# Tuning a nanobody against a nucleotidyltransferase domain

A phenylalanine juts from a helix of the target, and a nanobody gathers its side chains around the ring. The target is a polymerase beta nucleotidyltransferase domain-containing protein from the Bacteroidota/Chlorobiota group. All structures and outcomes here come from computation, with nothing measured at the bench.

Target sequence: MSDPYASYRATMRRRGEQARREQERRRRRARTTARRVAAYLRRTYGADRVVLFGSIAGEEIPLGPRSDIDLAVWGLDAADYFEAVARVQDEAAPFPVDLVRIEQCPESLRNVIQREGREL

Starting nanobody: QVQLVESGGGLVQAGGSLRLSCAASGFTISDYDTGWYRQAPGKQRELVAAIASDGSTKYADFVEGRFTISRGNAKNTVYLQMNSLSVEDTAVYYCATIGISYDEGRSIYWGQGTQVTVSS

Predicted starting complex, target first:
């Protein structure tokens, strides 16, 4: 008699591998998009540094279908911020973007950026 | 829970007026910066007007004195009064509030948008 659970275990292993690969692809796309947005911020607005943080920056947190690209930016002029908010949404589509000027961010968020951030 | 709800869009003849509202819940809108943005089909989302927490205002060049951004603190709402509308003002209009604590899960909050259609 064949082991009836062997087929089930093989199916579940295959589905787990596919899920992992899908998460990896989505994270790669989001990170590629984040790098493009960082380049755009440097080129267009003269930004000094851009750091990716939050769920896209981590490896351990599963991504939701609407996971934000979270960016902290140094050297984006306050006068340009309102425009940059709109432009980065367009650059990152279909990913939503949360853009934070480090010069005006709360201390709790600075700690998250320092702990979890990845330079872009 | 932070929410922004736009209203006041619709169909209007060229030369006409509309007043858009951006009603906030879950925070005091006057403590933060708020912008009105628009996006026409196939175009980038662009800033229309902004009002800072200190009450100072900024307008895109294309507004040409036709629109006024204001804040009604008793109703926790930011308004966009649009006069002398032309077909070129047809777009989905969005409000966004910026600088809300990351403890609420993001620093930029967008409404869902309200359609403005100007007929000649």
């Amino acid at each position: 008699m064949s082991d009836p659970y062997a087929s089930y275990r093989a199916t579940m292993r295959r589905r787990g591998e596919q899920a992992r690969r899908e998460q990896e692809r989505r994270r790669r796309r989001a990170r590629t998009t984040a790098r493009r947005v960082a380049a755009y911020l440097r080129r267009t607005y003269g930004a000094d540094r851009v750091v990716l943080f939050g769920s896209i920056a981590g490896e351990e947190i599963p991504l939701g279908p609407r996971s934000d690209i979270d960016l902290a930016v140094w050297g984006l002029d306050a006068a340009d911020y309102f425009e940059a908010v709109a432009r980065v949404q367009d650059e990152a589509a279909p990913f939503p973007v949360d853009l934070v000027r480090i010069e005006q961010c709360p201390e709790s968020l600075r700690n998250v950026i320092q702990r979890e951030g990845r330079e872009l | 829970q932070v929410q922004l709800v736009e209203s006041g869009g619709g169909l209007v003849q060229a030369g006409g007026s509309l007043r858009l509202s951006c009603a906030a819940s879950g925070f005091t809108i006057s403590d933060y910066d708020t912008g009105w943005y628009r996006q026409a089909p196939g175009k980038q989302r662009e800033l229309v007007a902004a009002i800072a927490s200190d009450g100072s205002t900024k307008y895109a060049d294309f507004v040409e004195g036709r629109f006024t951004i204001s804040r009604g603190n008793a109703k926790n709402t930011v308004y966009l009064q649009m006069n002398s509308l032309s077909v070129e003002d047809t777009a989905v209009y969005y409000c966004a509030t910026i600088g809300i604590s990351y403890d609420e899960g993001r620093s930029i909050y967008w409404g869902q948008g309200t359609q403005v259609t100007v007929s000649s």

Residues are numbered sequentially along each chain, without an antibody numbering scheme. The phenylalanine is target Phe82, surrounded by the binder's Asp33, Tyr37, Leu47, Ala50 and Ile98. The binder's third variable loop, CDR3, also forms backbone hydrogen bonds with target Asp98, on a strand. Each trial makes one mutation in the incumbent, the best design so far.

## Trial 1: Ser101→Asp

Binder Ser101, in CDR3, has no lasting contact with the target. What does a negative charge do here?

Result: Predicted binding is about the same, and the incumbent stays. Aspartate finds no partner either. Binder Tyr102 trades target Phe53 for Val100 and Pro106, and binder Gln44 loses its hydrogen bond to target Arg87.

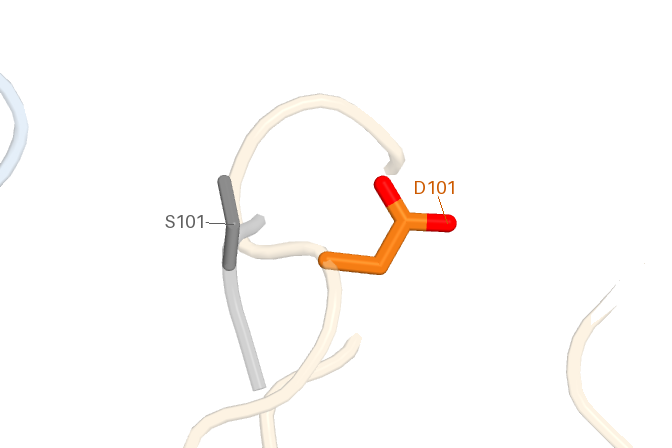
Ser101→Asp, with the old binder overlaid on the new pose, the old side chain gray and the new one orange; target residues, blue in close-ups, are too distant to appear here. Here and below, any dashes link polar atoms that lie close in one sampled model; a bond that most other predictions lack is treated as absent in the text.

## Trial 2: Ile108→Leu

In CDR3, Ile108 rests against target Val85 and Asp98, and its backbone hydrogen bonds to the latter. Does moving the side chain's branch point matter?

Result: The modelled interaction hardly changes, so isoleucine remains. Leucine keeps Val85 but loses Asp98, and the binder also gives up its Arg87 hydrogen bond and Phe53 contact. Hydrophobic contact with Val85 may be this position's main job.

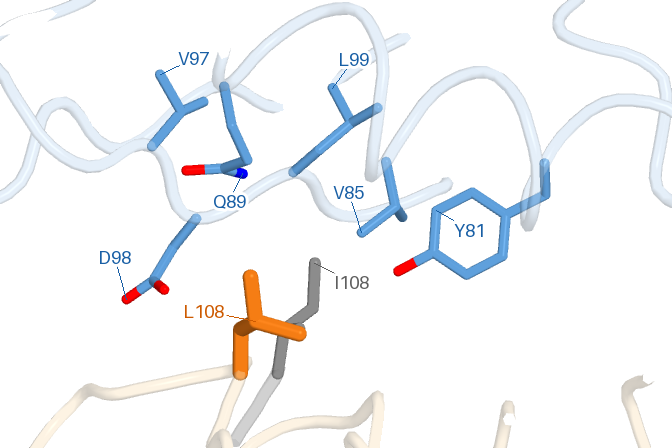
Ile108→Leu beside target Tyr81, Val85, Asp98 and Leu99.

## Trial 3: Tyr102→Ala

The ring of CDR3 Tyr102 lies against target Phe53 and Leu109. What happens when it shrinks to a methyl group?

Result: The variant is predicted to bind about as well, and the incumbent stands. Alanine makes no regular target contact, which suggests that the ring's packing contributes little.

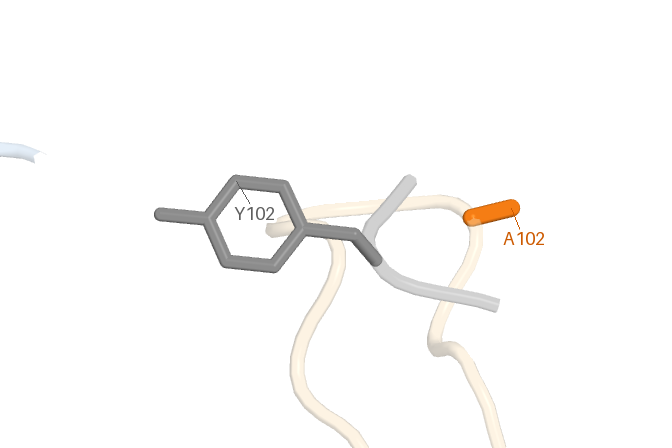
Tyr102→Ala, with the old binder overlaid on the new pose and no target residue near enough to draw.

## Trial 4: Asp33→Leu

Asp33, in the binder's CDR1, touches target Phe82. How does a hydrophobic side chain of similar shape compare?

Result: Predicted binding is weaker, and aspartate stays. The variant has no reliable modelled position on the target, so contacts cannot explain the loss.

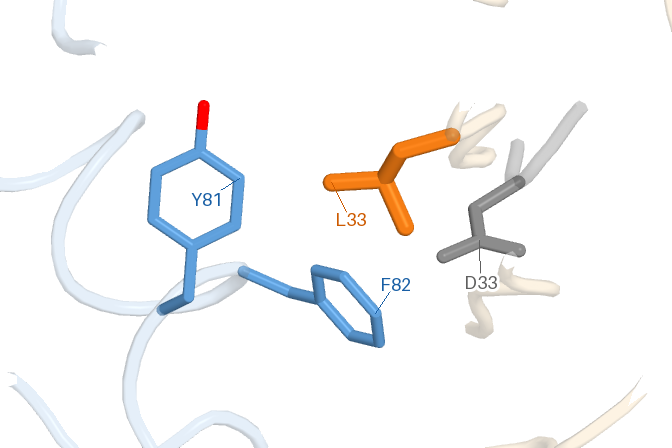
Asp33→Leu with target Tyr81 and Phe82.

## Trial 5: Ile108→Lys

Binder Ile108 touches both the nonpolar Val85 and the acidic Asp98 of the target. How does a positive charge fare between them?

Result: The mutation is predicted to diminish binding and is dropped. How this variant docks is uncertain. Since leucine is tolerated, a plausible cause is the cost of burying a charge beside Val85.

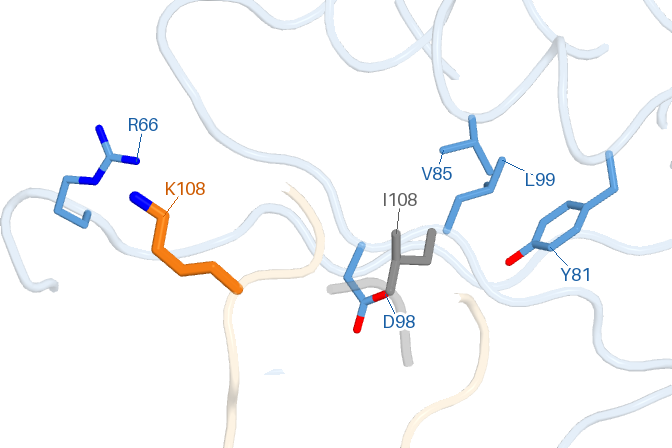
Ile108→Lys, overlaid on the earlier design's pose, with target Arg66, Tyr81, Val85 and Asp98.

## Trial 6: Asp103→Gly

Asp103 sits in CDR3 without a consistent target partner. What follows from removing its side chain and freeing the backbone?

Result: Predicted binding holds level, and the incumbent is kept. Glycine has no partner either, and the loss of binder Gln44's packing against target Asp90 seems to matter little.

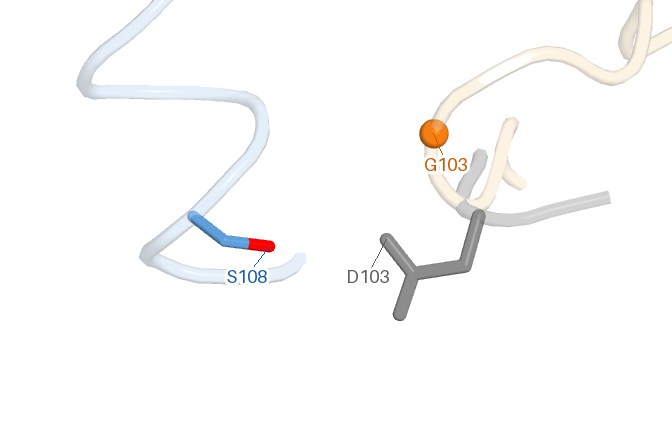
Asp103→Gly near target Ser108.

## Trial 7: Asp33→Trp

Binder Asp33 borders target Phe82, and aromatic rings often pack well together. What does tryptophan do here?

Result: The modelled interaction gets weaker, so the mutation is set aside. No dependable arrangement of the complex emerges. As with leucine, added bulk or lost charge could be responsible.

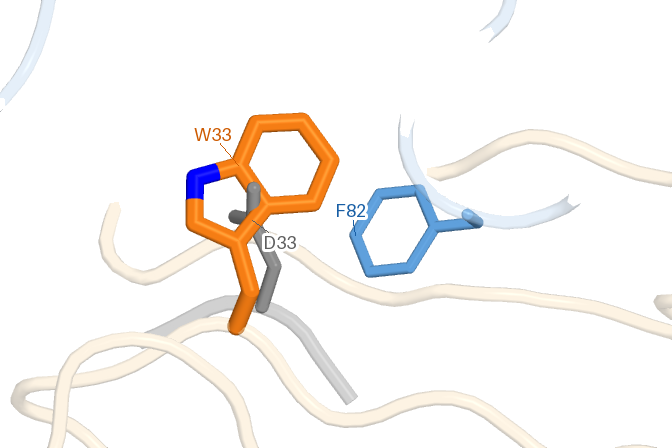
Asp33→Trp next to target Phe82.

## Trial 8: Ala50→Trp

Ala50, in CDR2, meets target Phe82 with just a methyl group. How does a much larger side chain compare?

Result: The variant is predicted to bind neither better nor worse, and alanine stays. Tryptophan still touches Phe82, but binder Lys58 loses its hydrogen bond to target Ala79, and binder Tyr102 leaves target Phe53. These losses may offset any benefit from the ring.

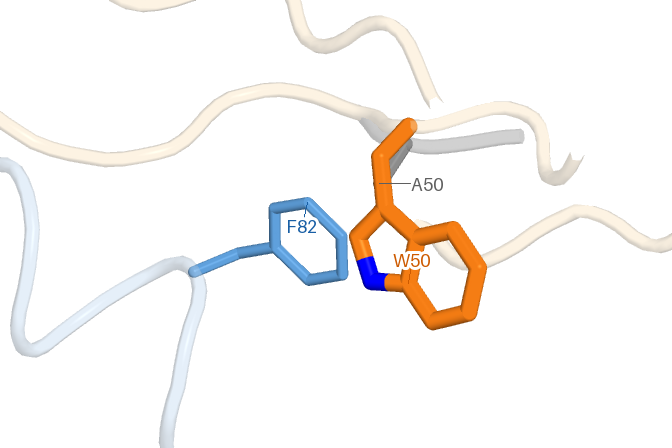
Ala50→Trp alongside target Phe82.

## Trial 9: Tyr102→Arg

Binder Tyr102 contacts the hydrophobic target pair Phe53 and Leu109. What if it becomes long and positively charged?

Result: There is little change in predicted binding, and tyrosine is retained. Arginine only grazes Leu109. Together with the alanine variant, this points to a forgiving position.

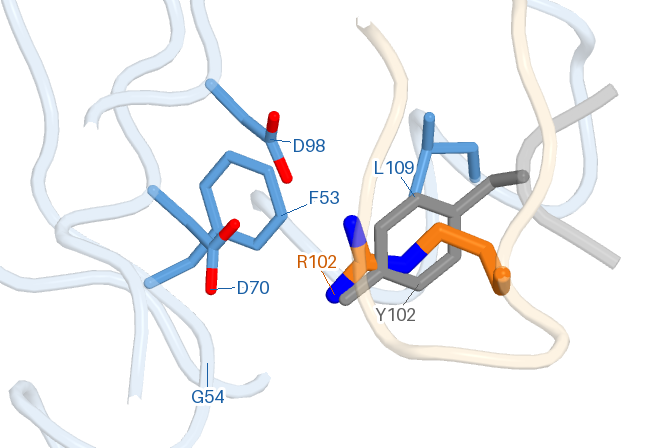
Tyr102→Arg among target Phe53, Asp70, Asp98 and Leu109.

## Trial 10: Ile98→Phe

Binder Ile98, in CDR3, leans on target Tyr81 and Phe82. How does another ring fare in this company?

Result: Predicted binding is stronger, and this variant becomes the incumbent. Phenylalanine keeps both aromatic neighbours and also reaches target Val85. Fuller coverage of the helix's hydrophobic face probably outweighs the loss of binder Gln44's hydrogen bond to target Arg87.

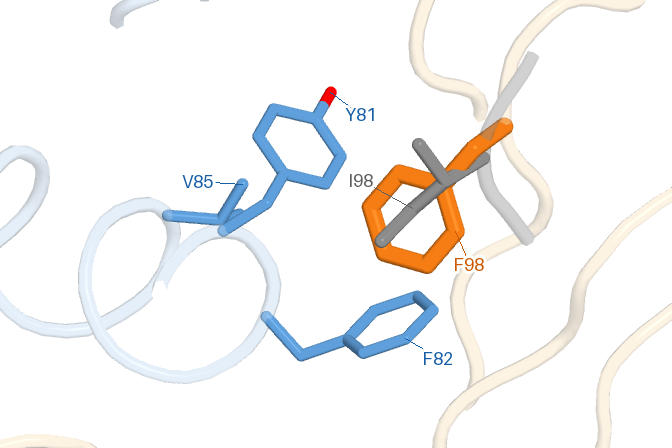
Ile98→Phe with target Tyr81, Phe82 and Val85.

## Trial 11: Asp33→Gln

In the new incumbent, Asp33 still sits against target Phe82. What about a replacement that is polar but neutral?

Result: This variant is predicted to bind worse and is discarded. Glutamine maintains the Phe82 contact, while binder Tyr102 loses target Phe53 and Leu109. Those contacts look dispensable in earlier trials, so they are a doubtful explanation.

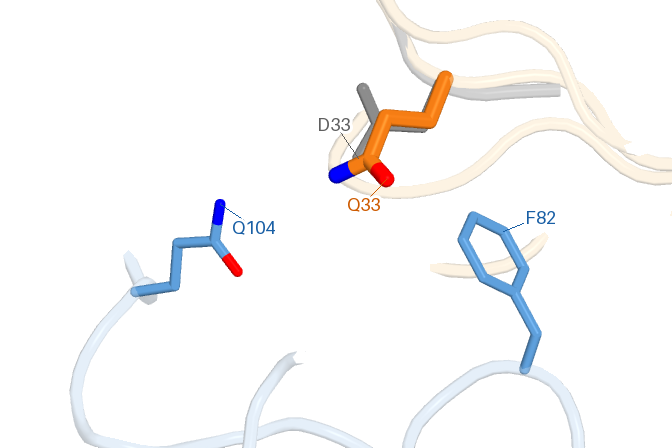
Asp33→Gln beside target Phe82 and Gln104.

## Trial 12: Ser107→Tyr

The incumbent's Ser107, in CDR3, hydrogen bonds to target Asp98 through both backbone and side chain. What happens when its hydroxyl moves to the end of a ring?

Result: The modelled interaction gets stronger, and Tyr107 joins Phe98 in the incumbent. The side-chain bond goes, the backbone bond survives, and the ring settles against target Val100 and Leu109. Covering that nonpolar surface is the likely gain.

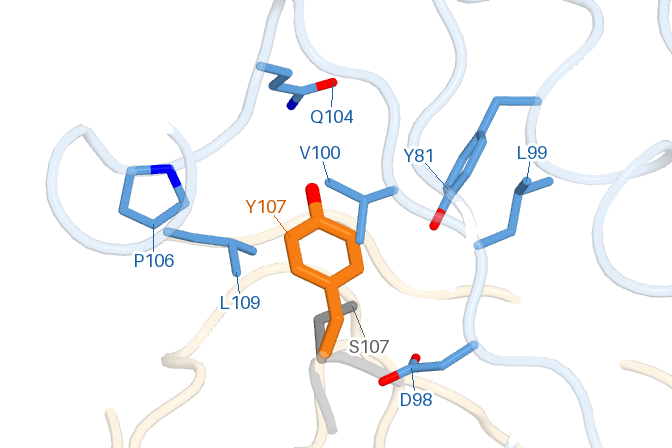
Ser107→Tyr with target Asp98, Val100, Pro106 and Leu109.

## Trial 13: Asp33→Phe

Binder Asp33 remains a neighbour of target Phe82. How does a matching phenyl ring do?

Result: Predicted binding weakens, leaving the incumbent in place. Phenylalanine touches Phe82 just as aspartate does, so the contacts offer no explanation. Leucine, tryptophan, glutamine and phenylalanine are all bulkier and uncharged, and either property could matter.

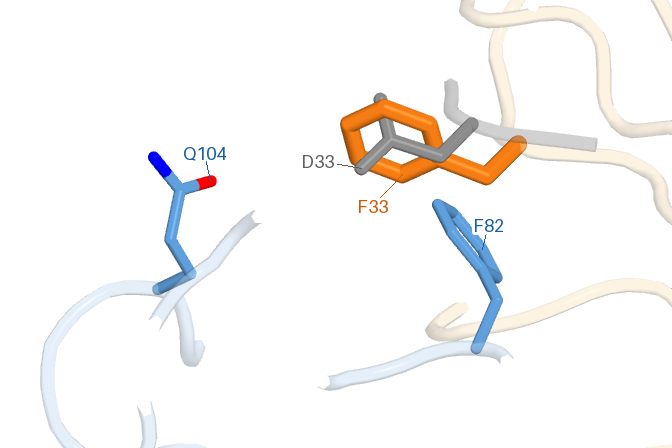
Asp33→Phe near target Phe82 and Gln104.

## Trial 14: Tyr107→Leu

Binder Tyr107 covers target Val100 and Leu109 while its backbone bonds to target Asp98. What does a hydrophobic side chain without a ring do?

Result: Predicted binding is far weaker, and tyrosine stays. Leucine merely brushes Asp98, with both the packing and the backbone bond gone. Hydrophobicity alone seems insufficient to seat this part of the loop.

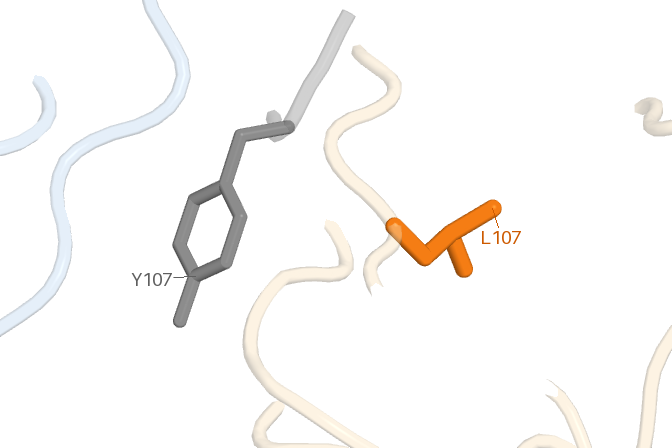
Tyr107→Leu, with the old binder overlaid on the new pose and no target residue within drawing range.

## Trial 15: Tyr107→Gln

Binder Tyr107 has a polar target partner in Asp98, besides Val100 and Leu109. How does a flexible amide suit this spot?

Result: Glutamine is predicted to diminish binding and is not kept. It preserves the backbone bond and lies against Asp98, while binder Arg106 gains a salt bridge to target Asp68. Apparently this does not make up for leaving Val100 and Leu109.

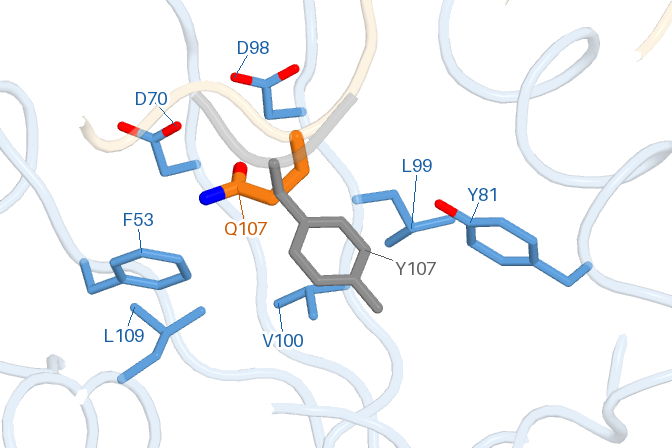
Tyr107→Gln among target Phe53, Asp98, Val100 and Leu109.

## Trial 16: Tyr107→Lys

With its ring on target Val100 and Leu109, binder Tyr107 holds target Asp98 through its backbone. What if the side chain carries a charge opposite to that aspartate's?

Result: The modelled interaction gets much weaker, so the incumbent stands. Lysine forms a salt bridge with Asp98, but the backbone bond and ring contacts vanish, as does binder Ile108's packing against Asp98. Charged groups must shed water to pair, which may leave too little gain to cover those losses.

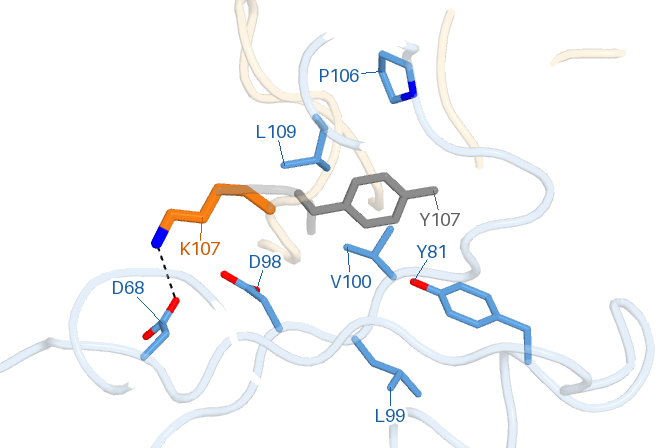
Tyr107→Lys with target Asp68, Asp98, Val100 and Leu109.

## Trial 17: Lys58→Val

Lys58, in CDR2, donates a hydrogen bond to the backbone of target Ala79. How does a short, branched hydrocarbon compare?

Result: The mutation is predicted to boost binding and enters the incumbent. Valine nestles against Ala79 in place of the hydrogen bond, while binder Ile108 stops packing against target Asp98. A compact nonpolar contact may suit alanine better than a bond from a flexible lysine that competes with water.

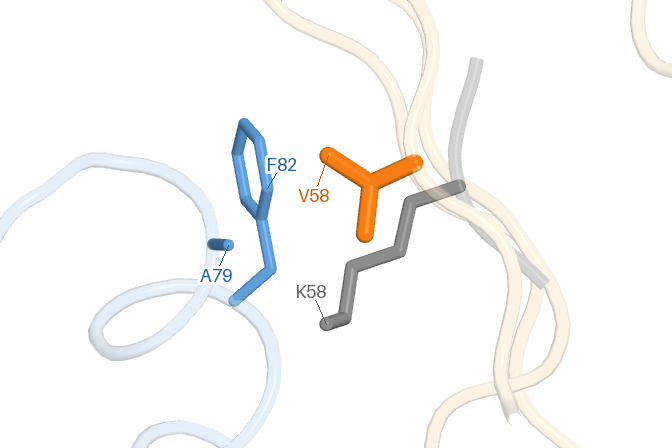
Lys58→Val beside target Ala79 and Phe82.

## The final design: Lys58→Val/Ile98→Phe/Ser107→Tyr

The best design overall carries these three mutations. It is predicted to bind far better than the starting nanobody, and its interface is modelled with confidence.

Final sequence: QVQLVESGGGLVQAGGSLRLSCAASGFTISDYDTGWYRQAPGKQRELVAAIASDGSTVYADFVEGRFTISRGNAKNTVYLQMNSLSVEDTAVYYCATFGISYDEGRYIYWGQGTQVTVSS

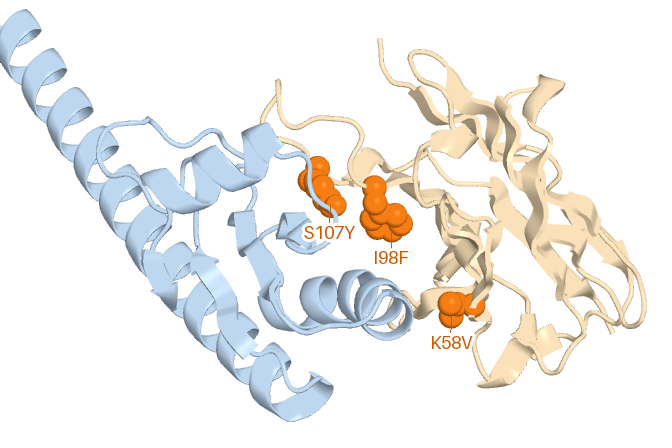
The whole final complex, with the target pale blue, the binder pale orange and the Lys58→Val/Ile98→Phe/Ser107→Tyr side chains as orange spheres.

## What this target wants from a binder

The predictions favor hydrophobic cover for the target helix bearing Phe82. Binder Phe98 spans target Tyr81, Phe82 and Val85, and the compact Val58 meets target Ala79. The binder's framework adds Tyr37, Leu47 and Trp110, though no trial tests their contribution. At binder position 108, isoleucine and leucine both suit target Val85.

Along the target strand, the predictions favor tyrosine at binder position 107, which combines a backbone hydrogen bond to target Asp98 with ring packing against Val100, Cys105 and Leu109. Serine and glutamine keep the bond without that packing and do less well, while leucine and lysine lose both and fall far behind. Binder positions 50, 101, 102 and 103 tolerate the replacements tried.

For predicted binding, the things to avoid are lysine at binder position 108, giving up the ring at 107 even for a salt bridge, and replacing binder Asp33 with a larger, neutral side chain.